Editing a minibinder against a Zixibacteria nucleotidyltransferase domain

The target is a nucleotidyltransferase domain-containing protein from a candidate division Zixibacteria bacterium, possibly just one domain of it.

Target sequence: MKTKGQNPKLLDEIVRCIAEAVHPERIILFGSRVRDKSRPDSDYDLVVVYDGPYSKRELDLKIRRLFRPPEFSLDLFILSSTEMERFKHVANTLEREVSENGIVLYG

Starting binder, 72 residues: MSVIDELAEIMGKYPVPKDDKSRRRLARARVLGSEGDKDMEMEAAKILMDLYKDVSEEAYERLKSIYERVAQ

The target's site spans strand residues Asp45, Asp75 and Phe77, helical residues Lys56, Glu83, Arg86, Phe87, Leu94, Glu95 and Glu97, and loops carrying Phe30 and Val90 to Thr93. The binder meets it mainly with its first two helices.

All structures and effects on binding here are computed by a model, not measured. Each design is built on and compared with the reference, meaning the best design so far, initially the starting binder.

Design 1. G12N+A27W+K46Q has a much higher predicted affinity than the reference. In the binder's second helix, Ala27 touches target Phe77 and Leu94. Tryptophan extends that contact to Phe30, Thr93 and Glu97 and hydrogen-bonds to the Asn92 backbone, plausibly filling space that alanine leaves empty. Binder Asn12 adds a hydrogen bond to the target's Ala91 backbone, while position 46 stays off the interface. All three edits carry forward.

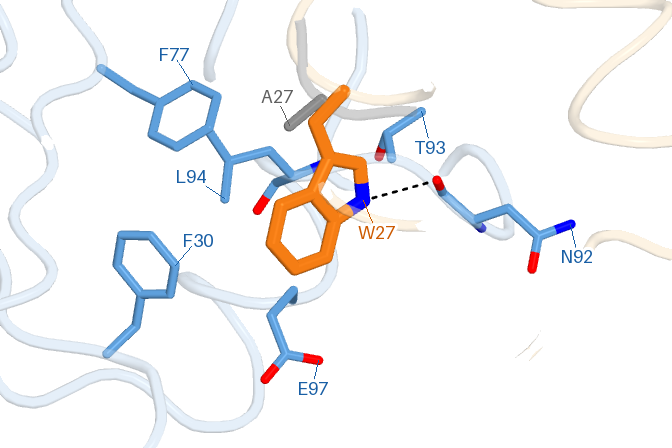
A27W with target Phe30, Phe77, Asn92, Thr93, Leu94 and Glu97, showing the old side chain in gray, the new one in orange and target residues in blue. Each close-up shows one of several predicted models, with close polar atoms joined by dashes; only those that persist from model to model count as bonds in the text.

Design 2. Binding under V16N+W27F is predicted to be impaired. In the binder's loop, Asn16 keeps valine's contact with target Asn92 and adds a hydrogen bond. Binder Phe27, however, no longer reaches target Phe30 or Phe77, and it lacks the ring NH to bond with the Asn92 backbone. The smaller ring is a likely cause, though it is not tested alone.

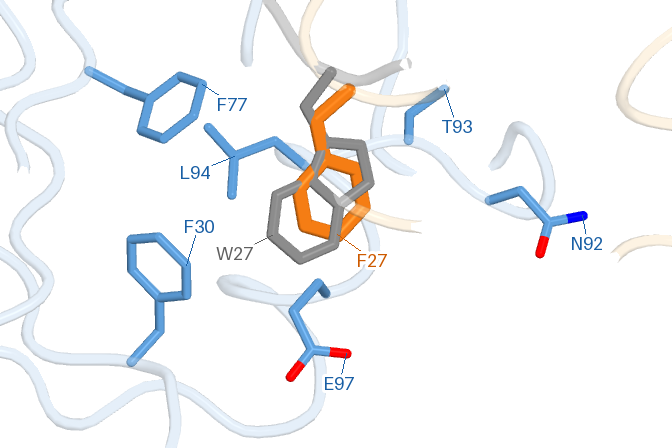
W27F with target Phe30, Phe77, Asn92, Thr93, Leu94 and Glu97.

Design 3. Should the binder carry M11L+V31W, its affinity is expected to fall. Binder Val31 rests on target Lys56; tryptophan also reaches Asp60, Phe77 and Ile78. Meanwhile the first helix loosens: position 11 loses target Asn92 and Thr93, Ile4 leaves Phe87, and Asn12 loses its bond to Ala91. Bulk gained at one spot may be unseating the binder at another.

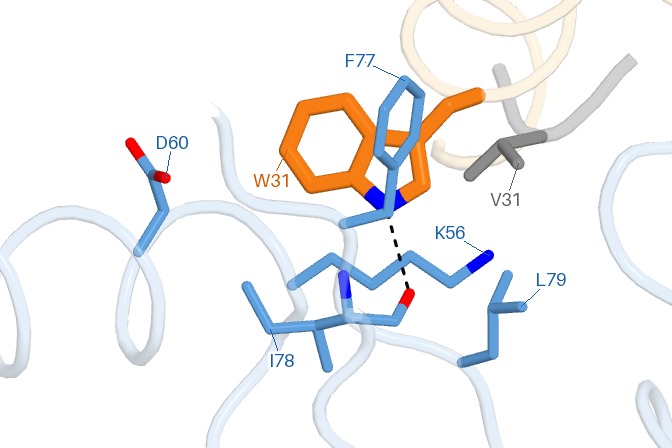
V31W with target Lys56, Asp60, Phe77, Ile78 and Leu79.

Design 4. By the model's reckoning, N12G+W27A is a far weaker binder than the reference. Both positions revert to their starting residues, so the hydrogen bonds to target Ala91 and Asn92 go and Ala27 touches only Phe77 and Leu94. Since binder Gln46 remains, the gain in design 1 evidently depends on Asn12, Trp27 or both.

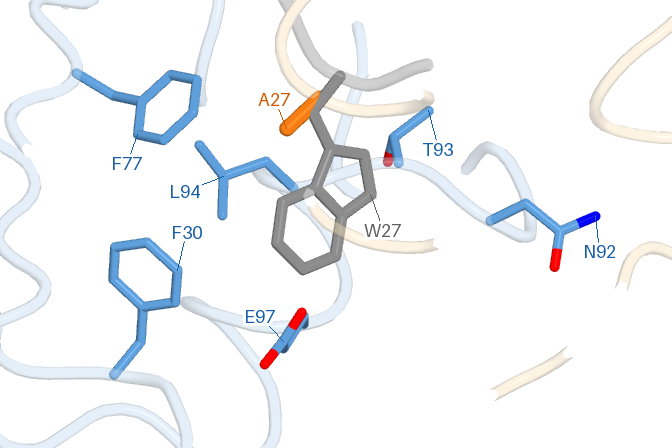
W27A with target Phe30, Phe77, Asn92, Thr93, Leu94 and Glu97.

Design 5. For N12H+R23Y+V31A, predicted affinity is much lower. Binder Tyr23 hydrogen-bonds to target Asn92 but cannot replace arginine's salt bridge with Glu97. His12 loses the bond to the target's Ala91 backbone, and Ala31 falls short of Lys56. With an interaction lost at each position, no single edit can take the blame.

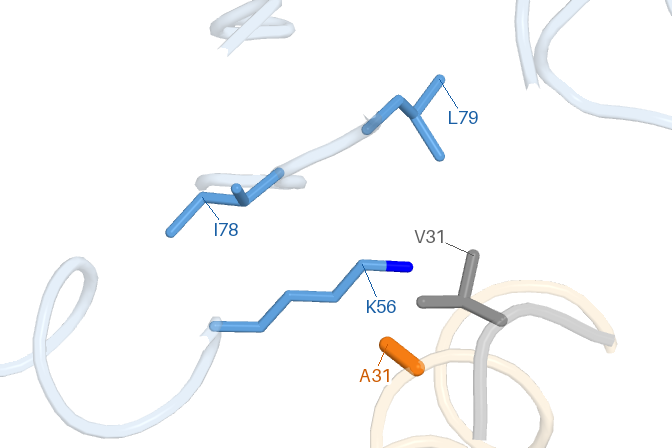
V31A with target Lys56, Ile78 and Leu79.

Design 6. Binding under A8Q+R28A is modelled as badly impaired. Binder Ala8 sits against target Phe87, whereas the longer, polar glutamine finds no lasting contact. Binder Arg28 pairs with target Asp75, hydrogen-bonds to the Leu76 backbone and lies on Phe77. Alanine only grazes that ring, so both helices give up a foothold.

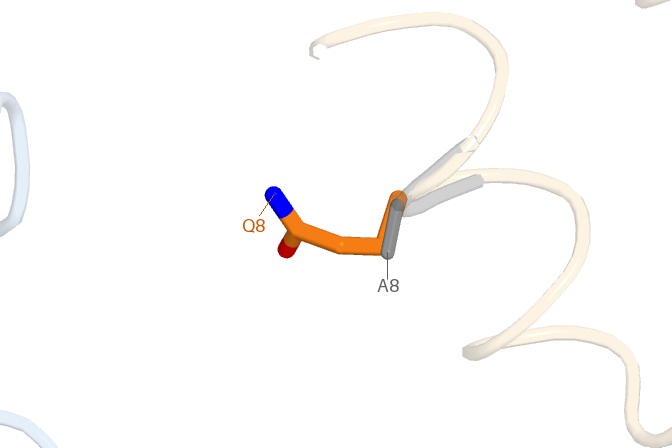
A8Q, with the old binder laid onto the new pose and no target residue near enough to draw.

Design 7. With R24Y+E35P+M40I, expected affinity drops sharply. The model cannot place this binder with confidence, so its new contacts are unknown. The edits remove binder Arg24's salt bridges with target Asp45 and Asp75, and binder Glu35's with Lys56; Met40 has no regular contact to lose. Neutral replacements for those charges are a plausible cause.

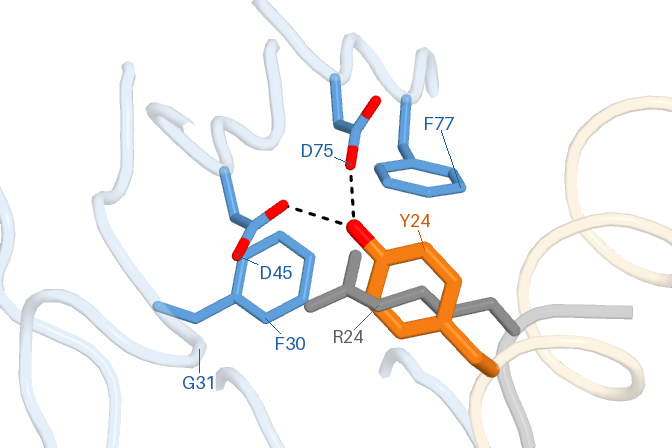
R24Y with target Phe30, Gly31, Asp45, Asp75 and Phe77.

Design 8. The model rates D5E+V16N+S34Y a weaker binder than the reference. Binder Glu5 keeps the salt bridge with target Arg86, and Asn16 still touches Asn92. Tyr34 trades serine's hydrogen bond to target Glu83 for one to Glu95 and lies against Leu79, Glu83 and Phe87. The ring may crowd its neighbours, since binder Arg30 loses target Glu83 and Val31 loses Lys56.

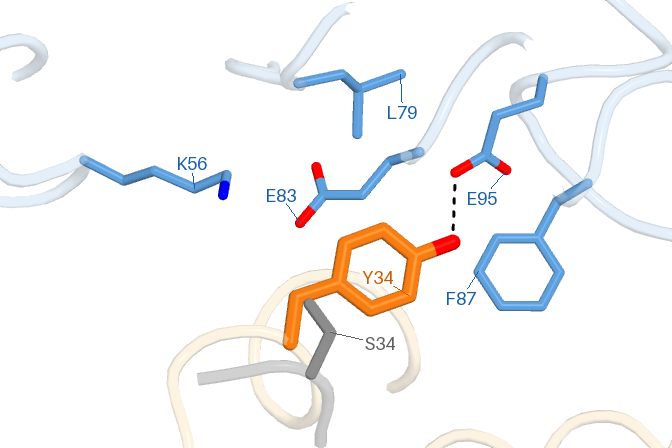
S34Y with target Lys56, Leu79, Glu83, Phe87 and Glu95.

Design 9. N12G+W27A+R30T has a far lower predicted affinity, and no reliable pose emerges. This repeats design 4 and also removes binder Arg30, which bridges target Glu83 and Glu95 and leans on Phe87. Design 4 still settles on the target, so the arginine probably helps position the binder, at least when Asn12 and Trp27 are absent.

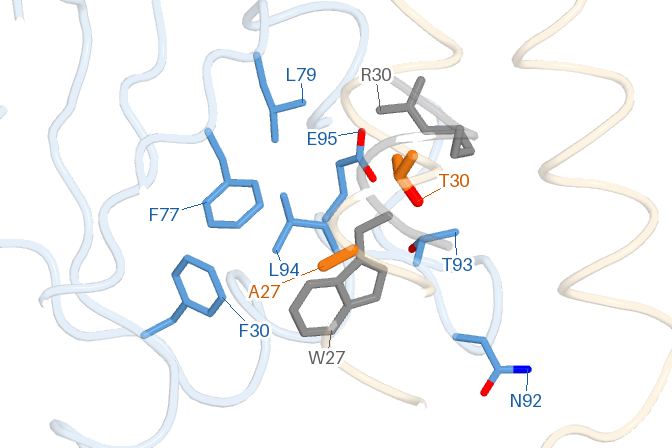
W27A+R30T with target Phe30, Phe77, Leu79 and Asn92 to Glu95.

Design 10. Binding under D5E+E35K is predicted to suffer. Binder Glu5 again keeps the salt bridge with target Arg86. In the loop after the second helix, Lys35 still touches target Lys56, but an attractive charge pair has become two positive side chains. That reversal looks the likelier cause.

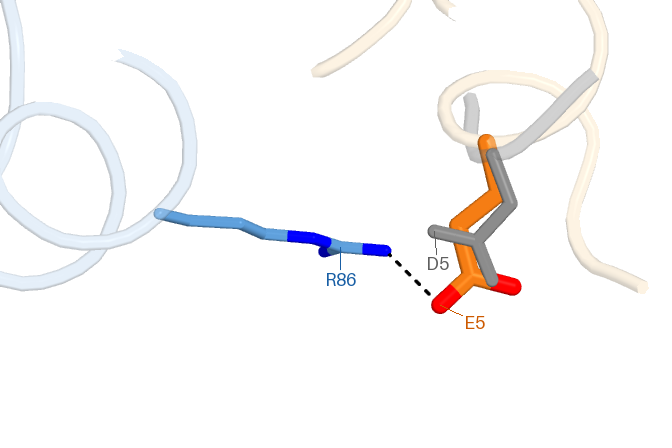
D5E with target Arg86.

Design 11. Should the binder carry M11L+M42K, its affinity is expected to rise. Binder Leu11 keeps the backbone hydrogen bond to target Asn92 but drops methionine's contact with Thr93. Position 42, in the third helix, has no steady contact before or after. The contacts do not explain this gain, though it suggests leucine is not in itself the problem in design 3. Both edits join the reference.

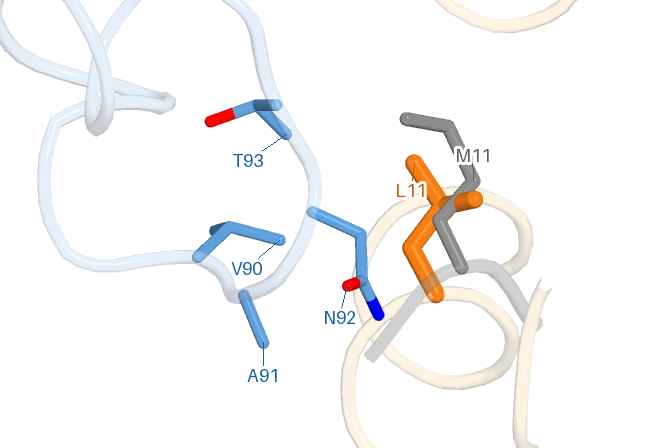
M11L with target Val90, Ala91, Asn92 and Thr93.

Design 12. By the model's reckoning, D5E+E35M binds far more weakly than the reference. Binder Met35 lies against target Lys56 without glutamate's salt bridge, and this time Glu5 only brushes Arg86. Binder Ser34 picks up a hydrogen bond to Lys56, apparently too little to replace two charge pairs.

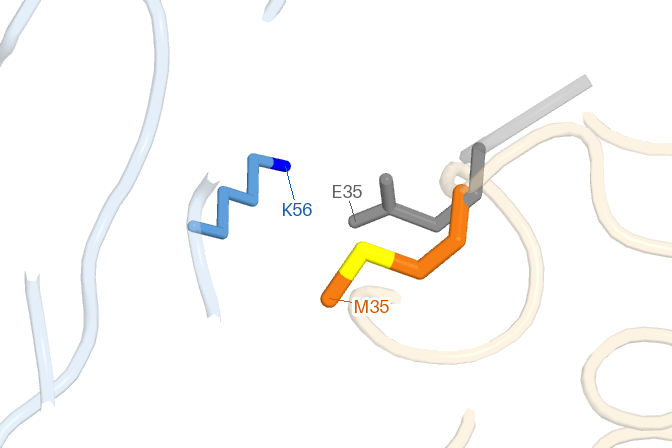
E35M with target Lys56.

Design 13. For I4W+S34Y, predicted affinity is lower. Binder Trp4 retains isoleucine's contact with target Phe87 and spreads onto Glu83 and Arg86. Tyr34 gives up the hydrogen bond to Glu83 and rests on target Lys56, which loses its salt bridge with binder Glu35. As in design 8, added aromatic surface seems not to repay the polar contacts lost.

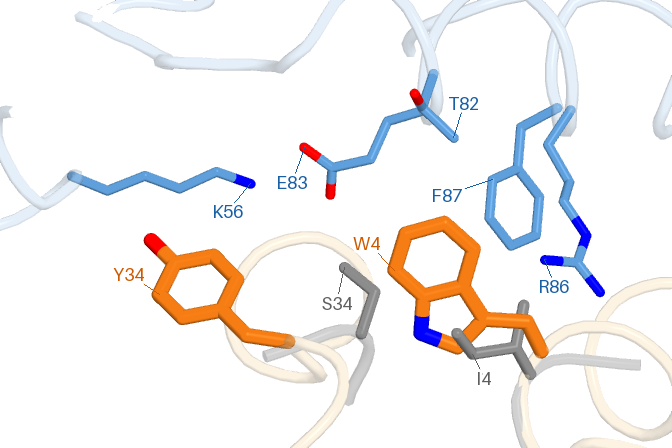
I4W+S34Y with target Lys56, Thr82, Glu83, Arg86 and Phe87.

Design 14. Binding under A8L+R28N is modelled as impaired. Binder Leu8 touches the same target residues as alanine, Phe87 and Val90. Asn28 stays on target Phe77 but, being short and neutral, loses Asp75 and the Leu76 backbone. The backbone bonds made by binder Asn12 and Trp27 also go, suggesting a subtly altered fit.

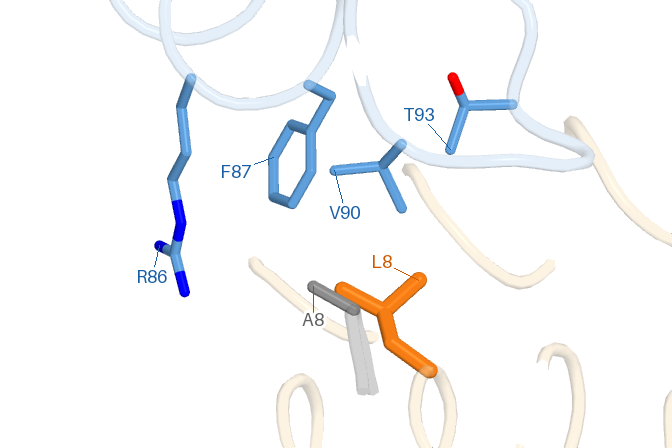
A8L with target Arg86, Phe87, Val90 and Thr93.

Design 15. With R24P+S34A, affinity is expected to fall a long way. Proline removes binder Arg24's salt bridges with target Asp45 and Asp75 and, having no backbone NH, may also strain the second helix. Binder Ala34 lacks the hydroxyl that bonds to target Glu83.

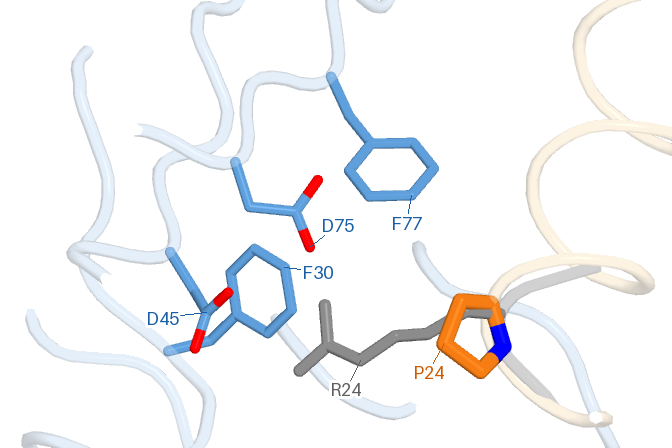
R24P with target Phe30, Asp45, Asp75 and Phe77.

Design 16. The model makes R24P+R28H a weaker binder than the reference. Neither new residue holds a target contact, so target Asp45 and Asp75 lose these arginine partners, and binder Trp27 loses its bond to Asn92. The contacts do not show why this costs less than design 15, which keeps Arg28.

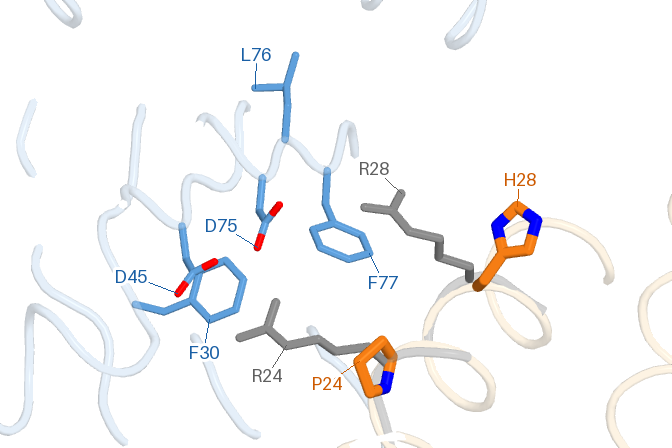
R24P+R28H with target Phe30, Asp45, Asp75, Leu76 and Phe77.

Design 17. W27H+R28I has a much lower predicted affinity, and the binder shifts on the target. Binder His27 touches only target Phe77 and Ile78, Ile28 finds no partner, and Arg23 loses target Glu97. Binder Val31 and Glu35 now meet target Arg57. Together, the original tryptophan and arginine appear to hold the second helix in register.

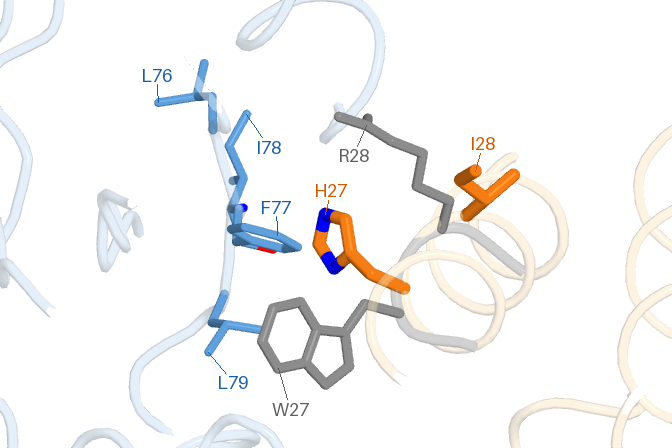
W27H+R28I with target Leu76, Phe77, Ile78 and Leu79, the old binder laid onto the new pose.

Design 18. Binding under I4R+A8M+R28E is predicted to be severely impaired. Binder Arg4 gains a salt bridge with target Glu83 but sits near the like-charged Arg86, while Met8 keeps Phe87 and exchanges Val90 for Thr93. Binder Glu28 loses the links to target Asp75 and Leu76 and scarcely meets Phe77. An acid is probably a poor match for this acidic patch.

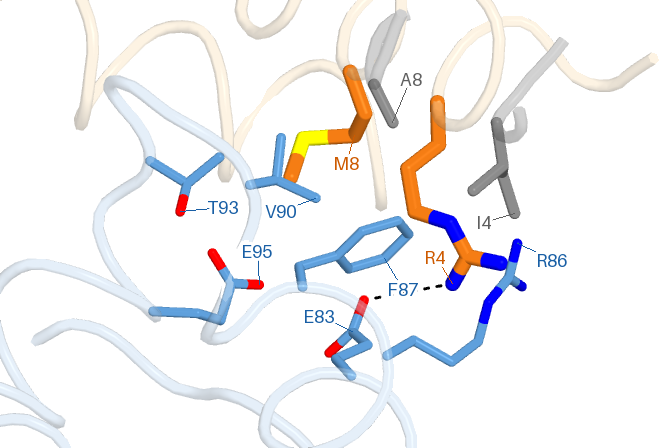
I4R+A8M with target Glu83, Arg86, Phe87, Val90, Thr93 and Glu95.

Design 19. Should the binder carry V31R+V55T, its affinity is expected to rise. Binder Val31 touches target Lys56 and Leu79; arginine instead pairs with Asp75, hydrogen-bonds to the Leu76 backbone and lies on Phe77, despite the like-charged Arg64 nearby. Binder Leu7 gains target Phe87, and Val16 takes over from Leu11 in bonding to Asn92, while Asn12 loses its bond to Ala91. Position 55 stays off the interface, so Arg31 is the likelier contributor. Both edits are kept.

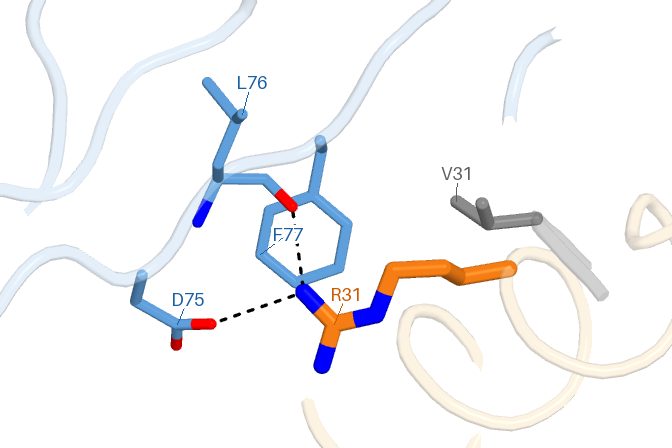
V31R with target Asp75, Leu76 and Phe77, the old binder laid onto the new pose.

Design 19 is the best overall, carrying M11L+G12N+A27W+V31R+M42K+K46Q+V55T. Its interface is confidently modelled, and it is predicted to bind far better than the starting binder.

Final sequence: MSVIDELAEILNKYPVPKDDKSRRRLWRARRLGSEGDKDMEKEAAQILMDLYKDTSEEAYERLKSIYERVAQ

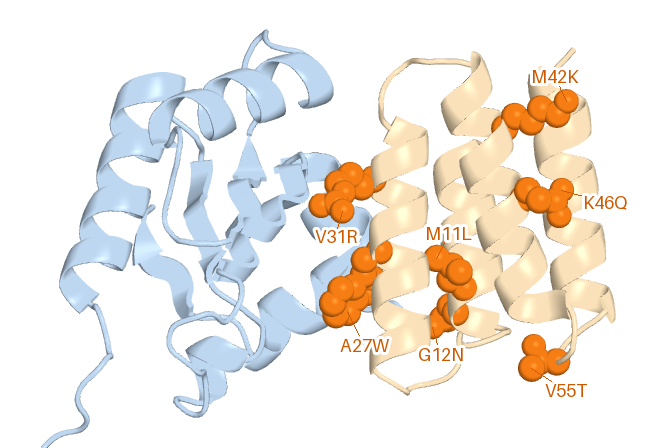
The final complex, with the target in pale blue, the binder in pale orange and side chains that differ from the start as orange spheres.

For this target, the predictions favor a second helix with tryptophan at binder position 27, covering target Phe30, Phe77, Thr93, Leu94 and Glu97 and bonding to the Asn92 backbone. Around it they favor arginines facing the target's acids: binder Arg24 for Asp45 and Asp75, Arg28 and Arg31 for Asp75, Arg23 for Glu97, and Arg30 for Glu95. On the first helix, binder Ile4, Leu7 and Ala8 give target Phe87 a compact nonpolar surface, Asp5 pairs with Arg86, and Val16 in the following loop bonds to Asn92 through its backbone.

The predictions disfavor designs that shrink binder Trp27, replace the arginines, enlarge positions 4 or 8, or put bulky aromatics at 31 or 34. Replacing Ser34 or Glu35 also goes with weaker predicted binding, although neither is among the final contacts. Because every design combines edits, these preferences are inferred from patterns. The recurring one is that extra packing does not help when salt bridges and hydrogen bonds are given up along the way.